The target is the RNA-binding domain of transcription termination factor Rho 1 from Ehrlichia chaffeensis: AAIGGGVVEILSDGFGFLRSPEANYAASGDDVYISAGQIKKFNLRTGDIVSGEIRAPSEKERYFTLVKAHSINFTD

The starting design is an 85-residue helical minibinder: SEEIERQFLAGAIIVRYREYKRKGKLKGYEKEFENFAEKAQERAKNVKSLKSLKKNIKELFKEIKKKVGKEKVKEFEKEYLKKEN

Computed backbone of the complex, before any changes:
């Protein structure tokens, strides 16, 4: 299973991304998308540090997507 | 892994700063918070341990509180401290 990580940034519409140091935390096409549902499910907030299971974009998607959070702020 | 943790702690400050700026929470003090966020990122690249980074960030919080007042920094600092532990 693919594992990804980064720093959560939640946007005005309620969804967010895992931002990375490689992009200096700027928006990047390589960022992992986090749905509003996942944000609510895992009680994620901007600034949270997350690692977890990700999946590749499907035919109509542009980003990898967070499937399951394994660690939030270094706590499993 | 510790180097990654250092980078991510600085990243949490950067994205929180960006959120505060976007929401208009930094009026009158945008430059002070911008300097704070930049220094945190710089320290994350320069210190060699997570313990040292946490100490440096505590000093940066003390500095910005002197410039803008404790109340302006209170919520921001509270959210950061949740990441340290």
């Amino acid at each position: 299973a693919a594992i990804g990580g980064g720093v959560v940034e939640i946007l005005s519409d309620g969804f967010g991304f895992l931002r990375s140091p490689e992009a200096n935390y700027a928006a990047s096409g390589d960022d992992v998308y986090i749905s509003a549902g996942q944000i609510k499910k895992f009680n994620l907030r901007t600034g949270d540090i997350v690692s977890g299971e990700i999946r590749a974009p499907s035919e109509k998607e542009r980003y990898f997507t967070l499937v399951k959070a394994h660690s939030i702020n270094f706590t499993d | 892994s510790e180097e990654i943790e250092r980078q991510f702690l600085a990243g949490a400050i950067i994205v929180r700063y960006r959120e505060y700026k976007r929401k208009g929470k930094l009026k009158g003090y945008e430059k002070e918070f911008e300097n704070f966020a930049e220094k945190a990122q710089e320290r994350a690249k320069n210190v060699k341990s997570l313990k040292s980074l946490k100490k440096n960030i505590k000093e940066l919080f003390k500095e910005i509180k002197k410039k803008v007042g404790k109340e302006k920094v209170k919520e921001f600092e509270k959210e950061y401290l949740k990441k340290e532990n």

The target site combines strands and loops. Its V7, P21, Y25, I49 and F74 offer nonpolar surface, E9 and D48 carry negative charge, and R19 and R45 carry positive charge. The starting binder meets it mainly through helix 1, with helix 4 alongside target R45, D48 and N73. All structures and binding effects described here are predicted by computation, not measured in a laboratory.

## Design 1: position 12

What does A12L do in binder helix 1?

Result: It matches the starting design in silico and is not kept. Leucine rests against target G47 just as alanine does, so the larger side chain fits without finding a new partner.

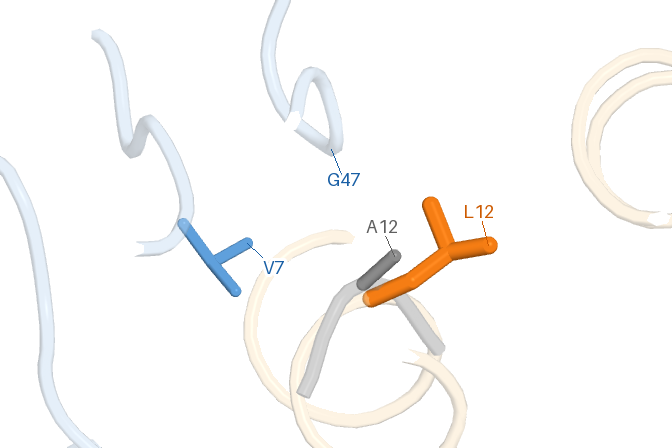
A12L beside target V7 and G47, with the old side chain gray, the new one orange and target residues blue. Here and below, any dashes link polar atoms that lie close in one sampled model; some don't hold up in repeat predictions, and the text doesn't count them.

## Design 2: helices 1 and 2

How does the binder fare with E5L, A12L, V15N and K45Q?

Result: It severely underperforms the start in silico and cannot be placed reliably on the target. Binder V15 normally sits against target V7, E9, R19 and T46. Burying polar asparagine there may be costly, though that substitution is not tested separately.

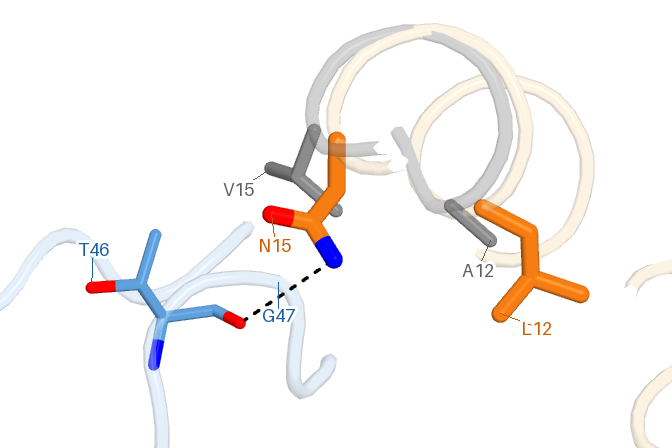
V15N and A12L near target T46 and G47, with the old binder overlaid on the new pose.

## Design 3: along helix 1

What follows from E5Y, V15S, R18H and R22L?

Result: This design underperforms the start in silico by a wide margin, and its position on the target is uncertain. It gives up binder V15's nonpolar side chain, the R18 that pairs with target E9, and the R22 that hydrogen-bonds to the target I10 backbone. Any of these losses could contribute.

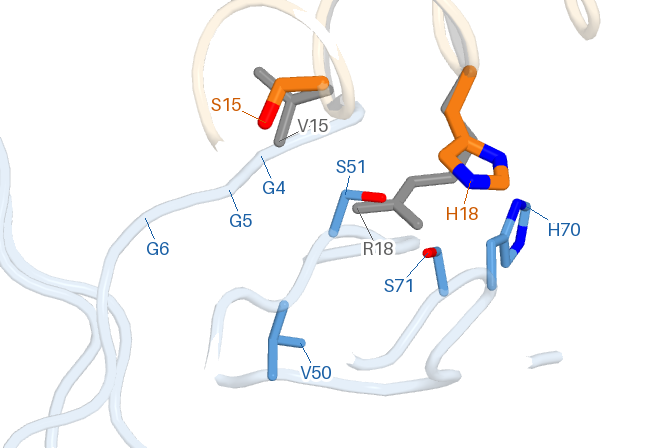
V15S and R18H with target G4, G5, G6, V50, S51, H70 and S71, the old binder superimposed on the new pose.

## Design 4: position 7

How does an aromatic ring, introduced by Q7F, affect the binder?

Result: The design is level with the start in silico and is set aside. Both residues touch target P21 and hydrogen-bond to target Y25. That bond uses the binder's backbone, which may explain why the side chain can change.

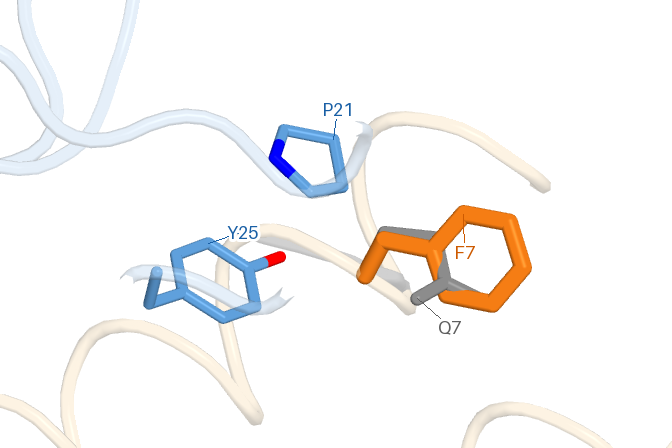
Q7F beside target P21 and Y25.

## Design 5: helices 1 and 4

What happens with Q7Y, F8I, L9Y and K83Q together?

Result: The combination greatly underperforms the start in silico. Binder F8 covers target G6, V7, P21 and I49, whereas isoleucine reaches I49 and F74. Binder Q83 hydrogen-bonds to target G47 and D48 but lacks lysine's salt bridge to D48. These losses may outweigh the wider packing of binder Y7, while binder Y9 finds no lasting partner.

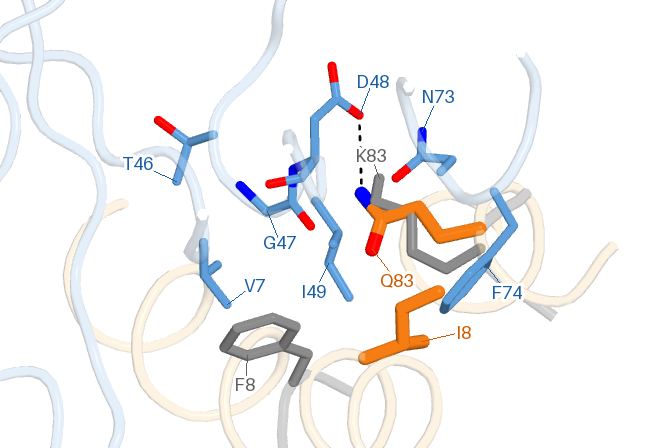
K83Q and F8I among target V7, G47, D48, I49, N73 and F74.

## Design 6: positions 18 and 41

What is the effect of R18Y with Q41F?

Result: The pair underperforms the start in silico. Binder Y18 lies against target Y25 and A26, abandoning arginine's salt bridge to target E9, while binder F41 only grazes target N24. The lost charge pair is a plausible cause, though the substitutions are not separated.

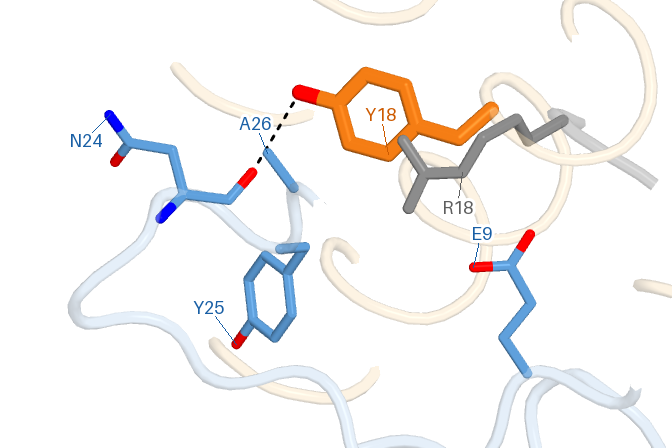
R18Y with target E9, N24, Y25 and A26.

## Design 7: position 5

Does removing a charge through E5Q matter?

Result: Performance in silico is essentially unchanged, so the start remains the best design so far. Glutamine leans on target F74 as glutamate does, suggesting that this contact does not need the charge.

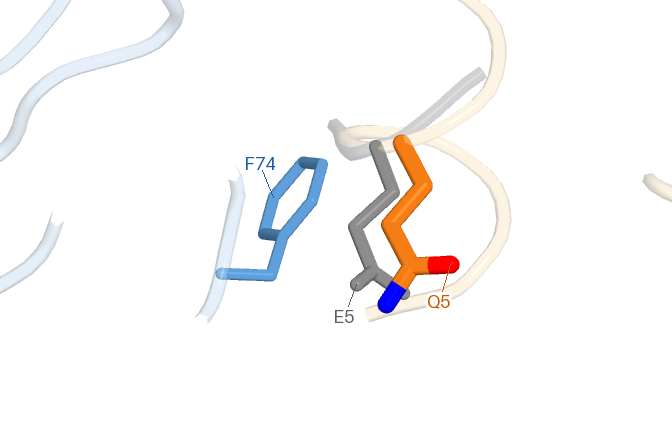
E5Q beside target F74.

## Design 8: positions 7 and 9

How does Q7F fare alongside L9V?

Result: The design roughly ties with the start in silico, and neither substitution is kept. Binder F7 preserves the contacts with target P21 and Y25. Position 9 only brushes target I49 with either side chain, so it probably has little to lose.

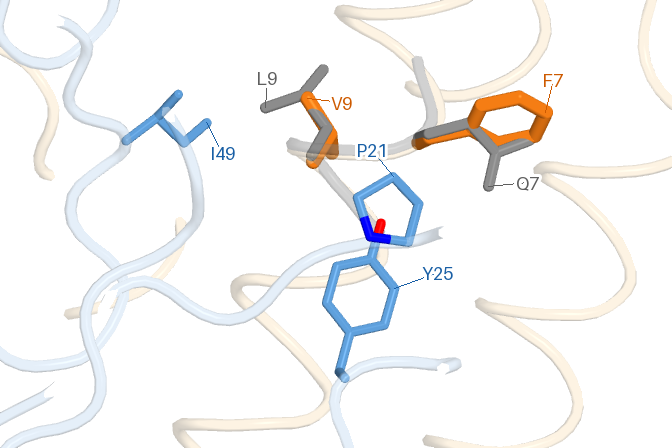
Q7F and L9V near target P21, Y25 and I49.

## Design 9: around target T46

What do A12M, R16N, E19Y and K83T do together?

Result: In silico, they underperform the start. Binder M12 adds contact with target I49, but N16 and Y19 lose their predecessors' hydrogen bonds to target T46. Short, neutral T83 in the binder cannot form a salt bridge with target D48. Binder K82 takes up that pairing, apparently without offsetting the combined losses.

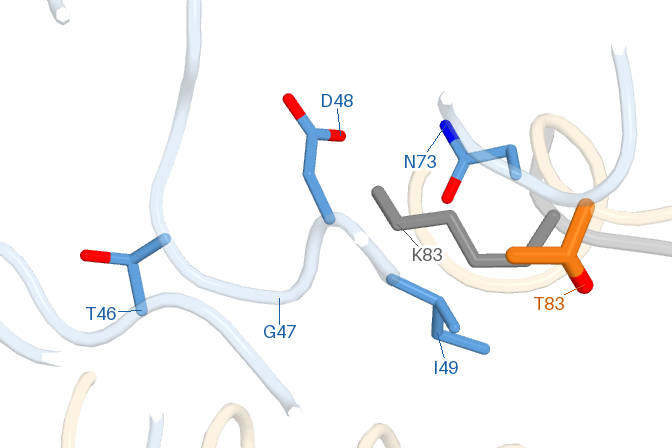
K83T with target T46, G47, D48, I49 and N73.

## Design 10: positions 8 and 83

How do F8L and K83R change the picture?

Result: The design outperforms the start in silico and becomes the best design so far. Binder L8 covers the same nonpolar patch as phenylalanine. Binder R83 keeps the salt bridge to target D48 and adds hydrogen bonds to the target backbone at T46 and G47. Arginine's broad hydrogen-bonding group may suit this spot despite the nearby target R45, but neither substitution is tested alone.

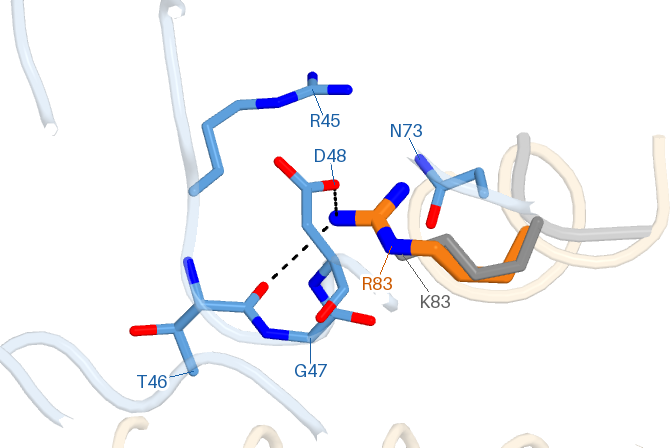
K83R among target R45, T46, G47, D48 and N73.

## Design 11: position 11

What does a methyl group, added by G11A, do to helix 1?

Result: The variant sharply underperforms design 10 in silico. Glycine scarcely meets target V7 and Y25, whereas alanine presses against both. Meanwhile binder Q7, I14 and V15 lose contact with target P21, Y25 and E9, respectively. The methyl probably wedges the helix away from a surface that glycine lets it approach.

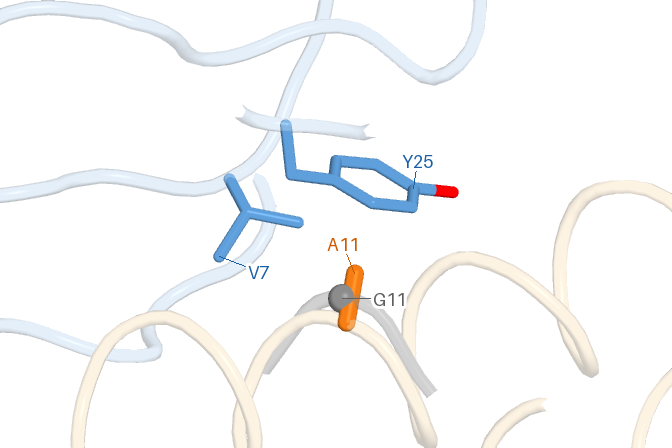
G11A beside target V7 and Y25.

## Design 12: across the helices

What if L8F and R83K restore the original residues, together with Q41L and I64L?

Result: This underperforms design 10 in silico. Binder K83 still pairs with target D48 but lacks arginine's hydrogen bonds to the target backbone, a possible contributor. Binder L41 trades a hydrogen bond to target N24 for packing, while binder F8 retains its patch and L64 stays off the interface.

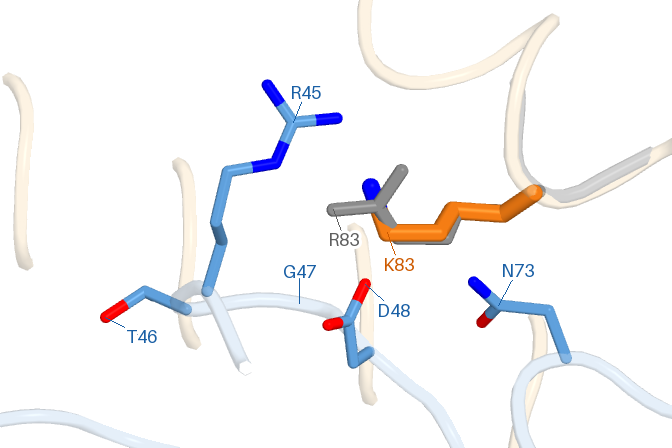
R83K with target R45, T46, G47, D48 and N73.

## Design 13: positions 5, 8, 41 and 83

How do L8F and R83K fare with E5M and Q41K instead?

Result: The design is on par with design 10 in silico and is not adopted. Binder M5 touches target F74, and binder K41 touches target N24. Arginine's hydrogen bonds to the target backbone vanish here too, so their loss alone cannot explain design 12. The contacts do not clearly account for the difference.

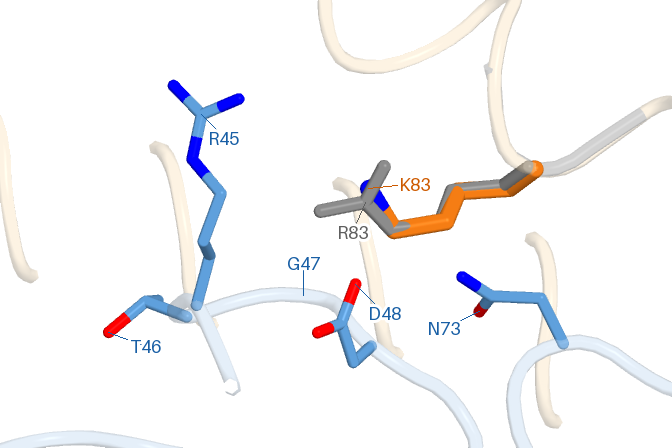
R83K near target R45, T46, G47, D48 and N73.

## Design 14: position 41

What does shortening a helix 2 side chain through Q41S do?

Result: It performs about like design 10 in silico, and Q41 stays. Serine loses glutamine's hydrogen bond to target N24, suggesting that this peripheral bond is dispensable. Binder R83's bonds to the target backbone also disappear without evident cost.

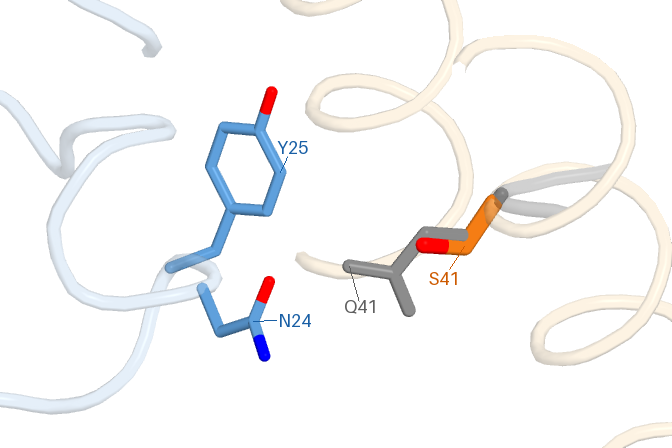
Q41S near target N24 and Y25.

## Design 15: position 14

How does the binder respond to a charge introduced by I14K?

Result: It outperforms design 10 in silico, and K14 is carried forward. Isoleucine's packing against target Y25 gives way to a hydrogen bond with target N24, although binder R22 loses its bond to target I10. A flexible side chain with a polar tip may suit this loop better.

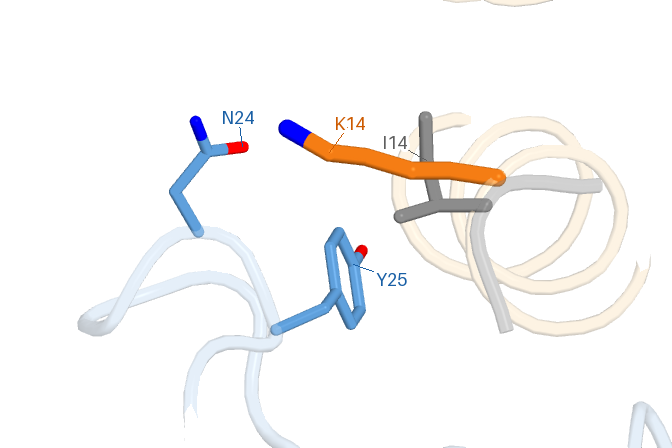
I14K beside target N24 and Y25.

## Design 16: position 4

What does I4L do near the beginning of helix 1?

Result: The variant matches design 15 in silico and is not kept. Isoleucine has no consistent target partner, and leucine merely skims target P21. Contacts shift elsewhere, including loss of binder K14's bond to target N24 and binder R83's salt bridge, with little net effect.

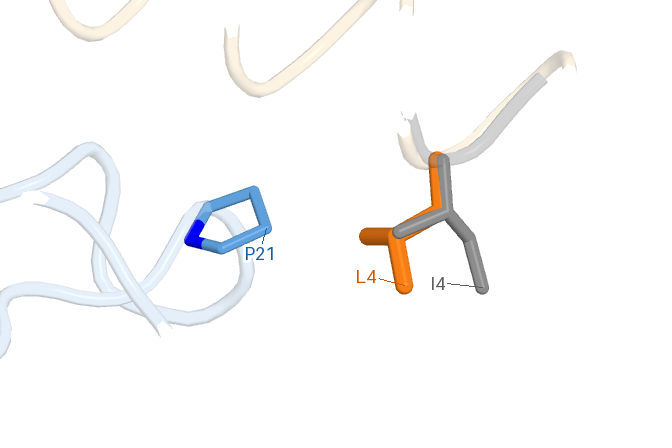
I4L near target P21.

## Design 17: positions 5, 46, 64 and 84

What comes of E5Q, N46E, I64L and E84M?

Result: Together they outperform design 15 in silico, and all are kept. Binder M84 settles against target I49 and N73, where glutamate has no stable contact. Binder Q5 still touches target F74, while binder E46 and L64 lie off the interface. Methionine's added nonpolar packing is a likely explanation, though it is not isolated.

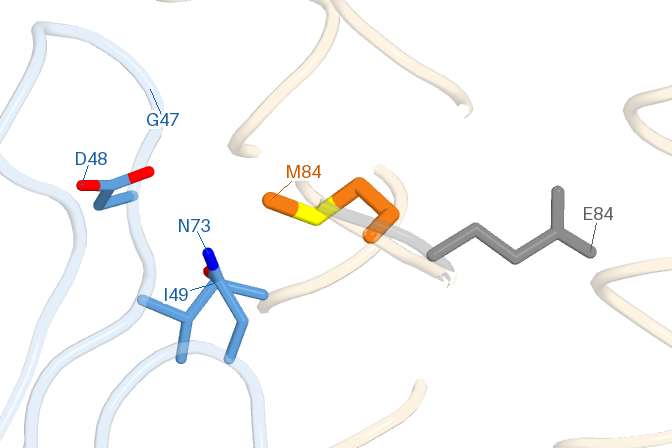
E84M with target G47, D48, I49 and N73.

## Design 18: positions 14 and 41

What is the effect of K14L with Q41K?

Result: The pair is comparable to design 17 in silico and is not adopted. Binder L14 only grazes target N24 and Y25, binder K41 lacks glutamine's hydrogen bond to N24, and binder R18 loses its salt bridge to target E9. New hydrogen bonds from binder R16 and R18 to the target backbone may compensate.

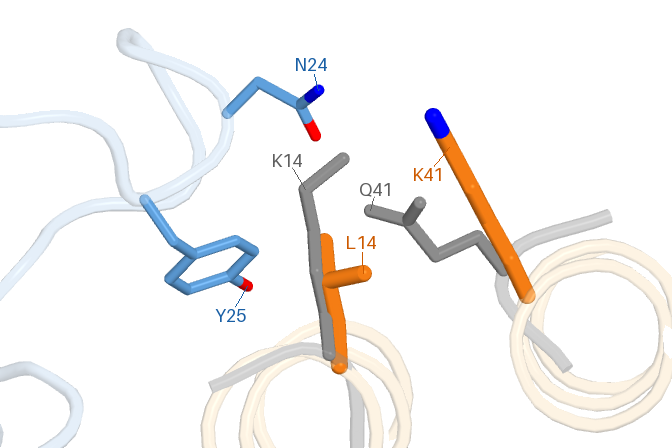
K14L and Q41K beside target N24 and Y25.

## The final design

Design 17 is the best overall and far outperforms the start in silico, with a confidently predicted interface. It carries E5Q, F8L, I14K, N46E, I64L, K83R and E84M: SEEIQRQLLAGAIKVRYREYKRKGKLKGYEKEFENFAEKAQERAKEVKSLKSLKKNIKELFKELKKKVGKEKVKEFEKEYLKRMN

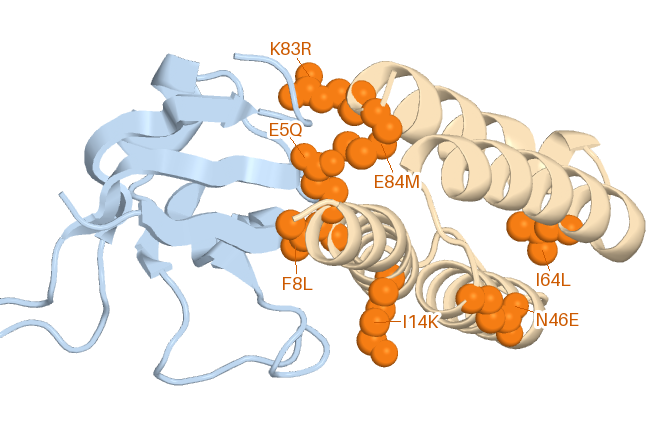
The final complex, with the target pale blue, the binder pale orange and side chains that differ from the start as orange spheres.

## What this target wants

The predictions favor a closely seated helix 1, with glycine at binder position 11 facing target V7 and Y25. Around it, they favor leucine or phenylalanine at 8 against target G6, P21 and I49, and valine at 15 against target V7. Binder R18 and R22 complement target E9, binder E19 hydrogen-bonds to target T46, and lysine is preferred to isoleucine at 14.

On helix 4, the favored arrangement pairs binder E79 with target R45, a positive residue at 83 with target D48, and methionine at 84 with target I49 and N73. Binder positions 4, 5, 7, 12 and 41 tolerate some variation.

The clearest thing to avoid is added bulk at position 11. Evidence from combined substitutions also argues, less directly, against polar residues at 15, isoleucine at 8, and removing the positive charge at 18 or 83.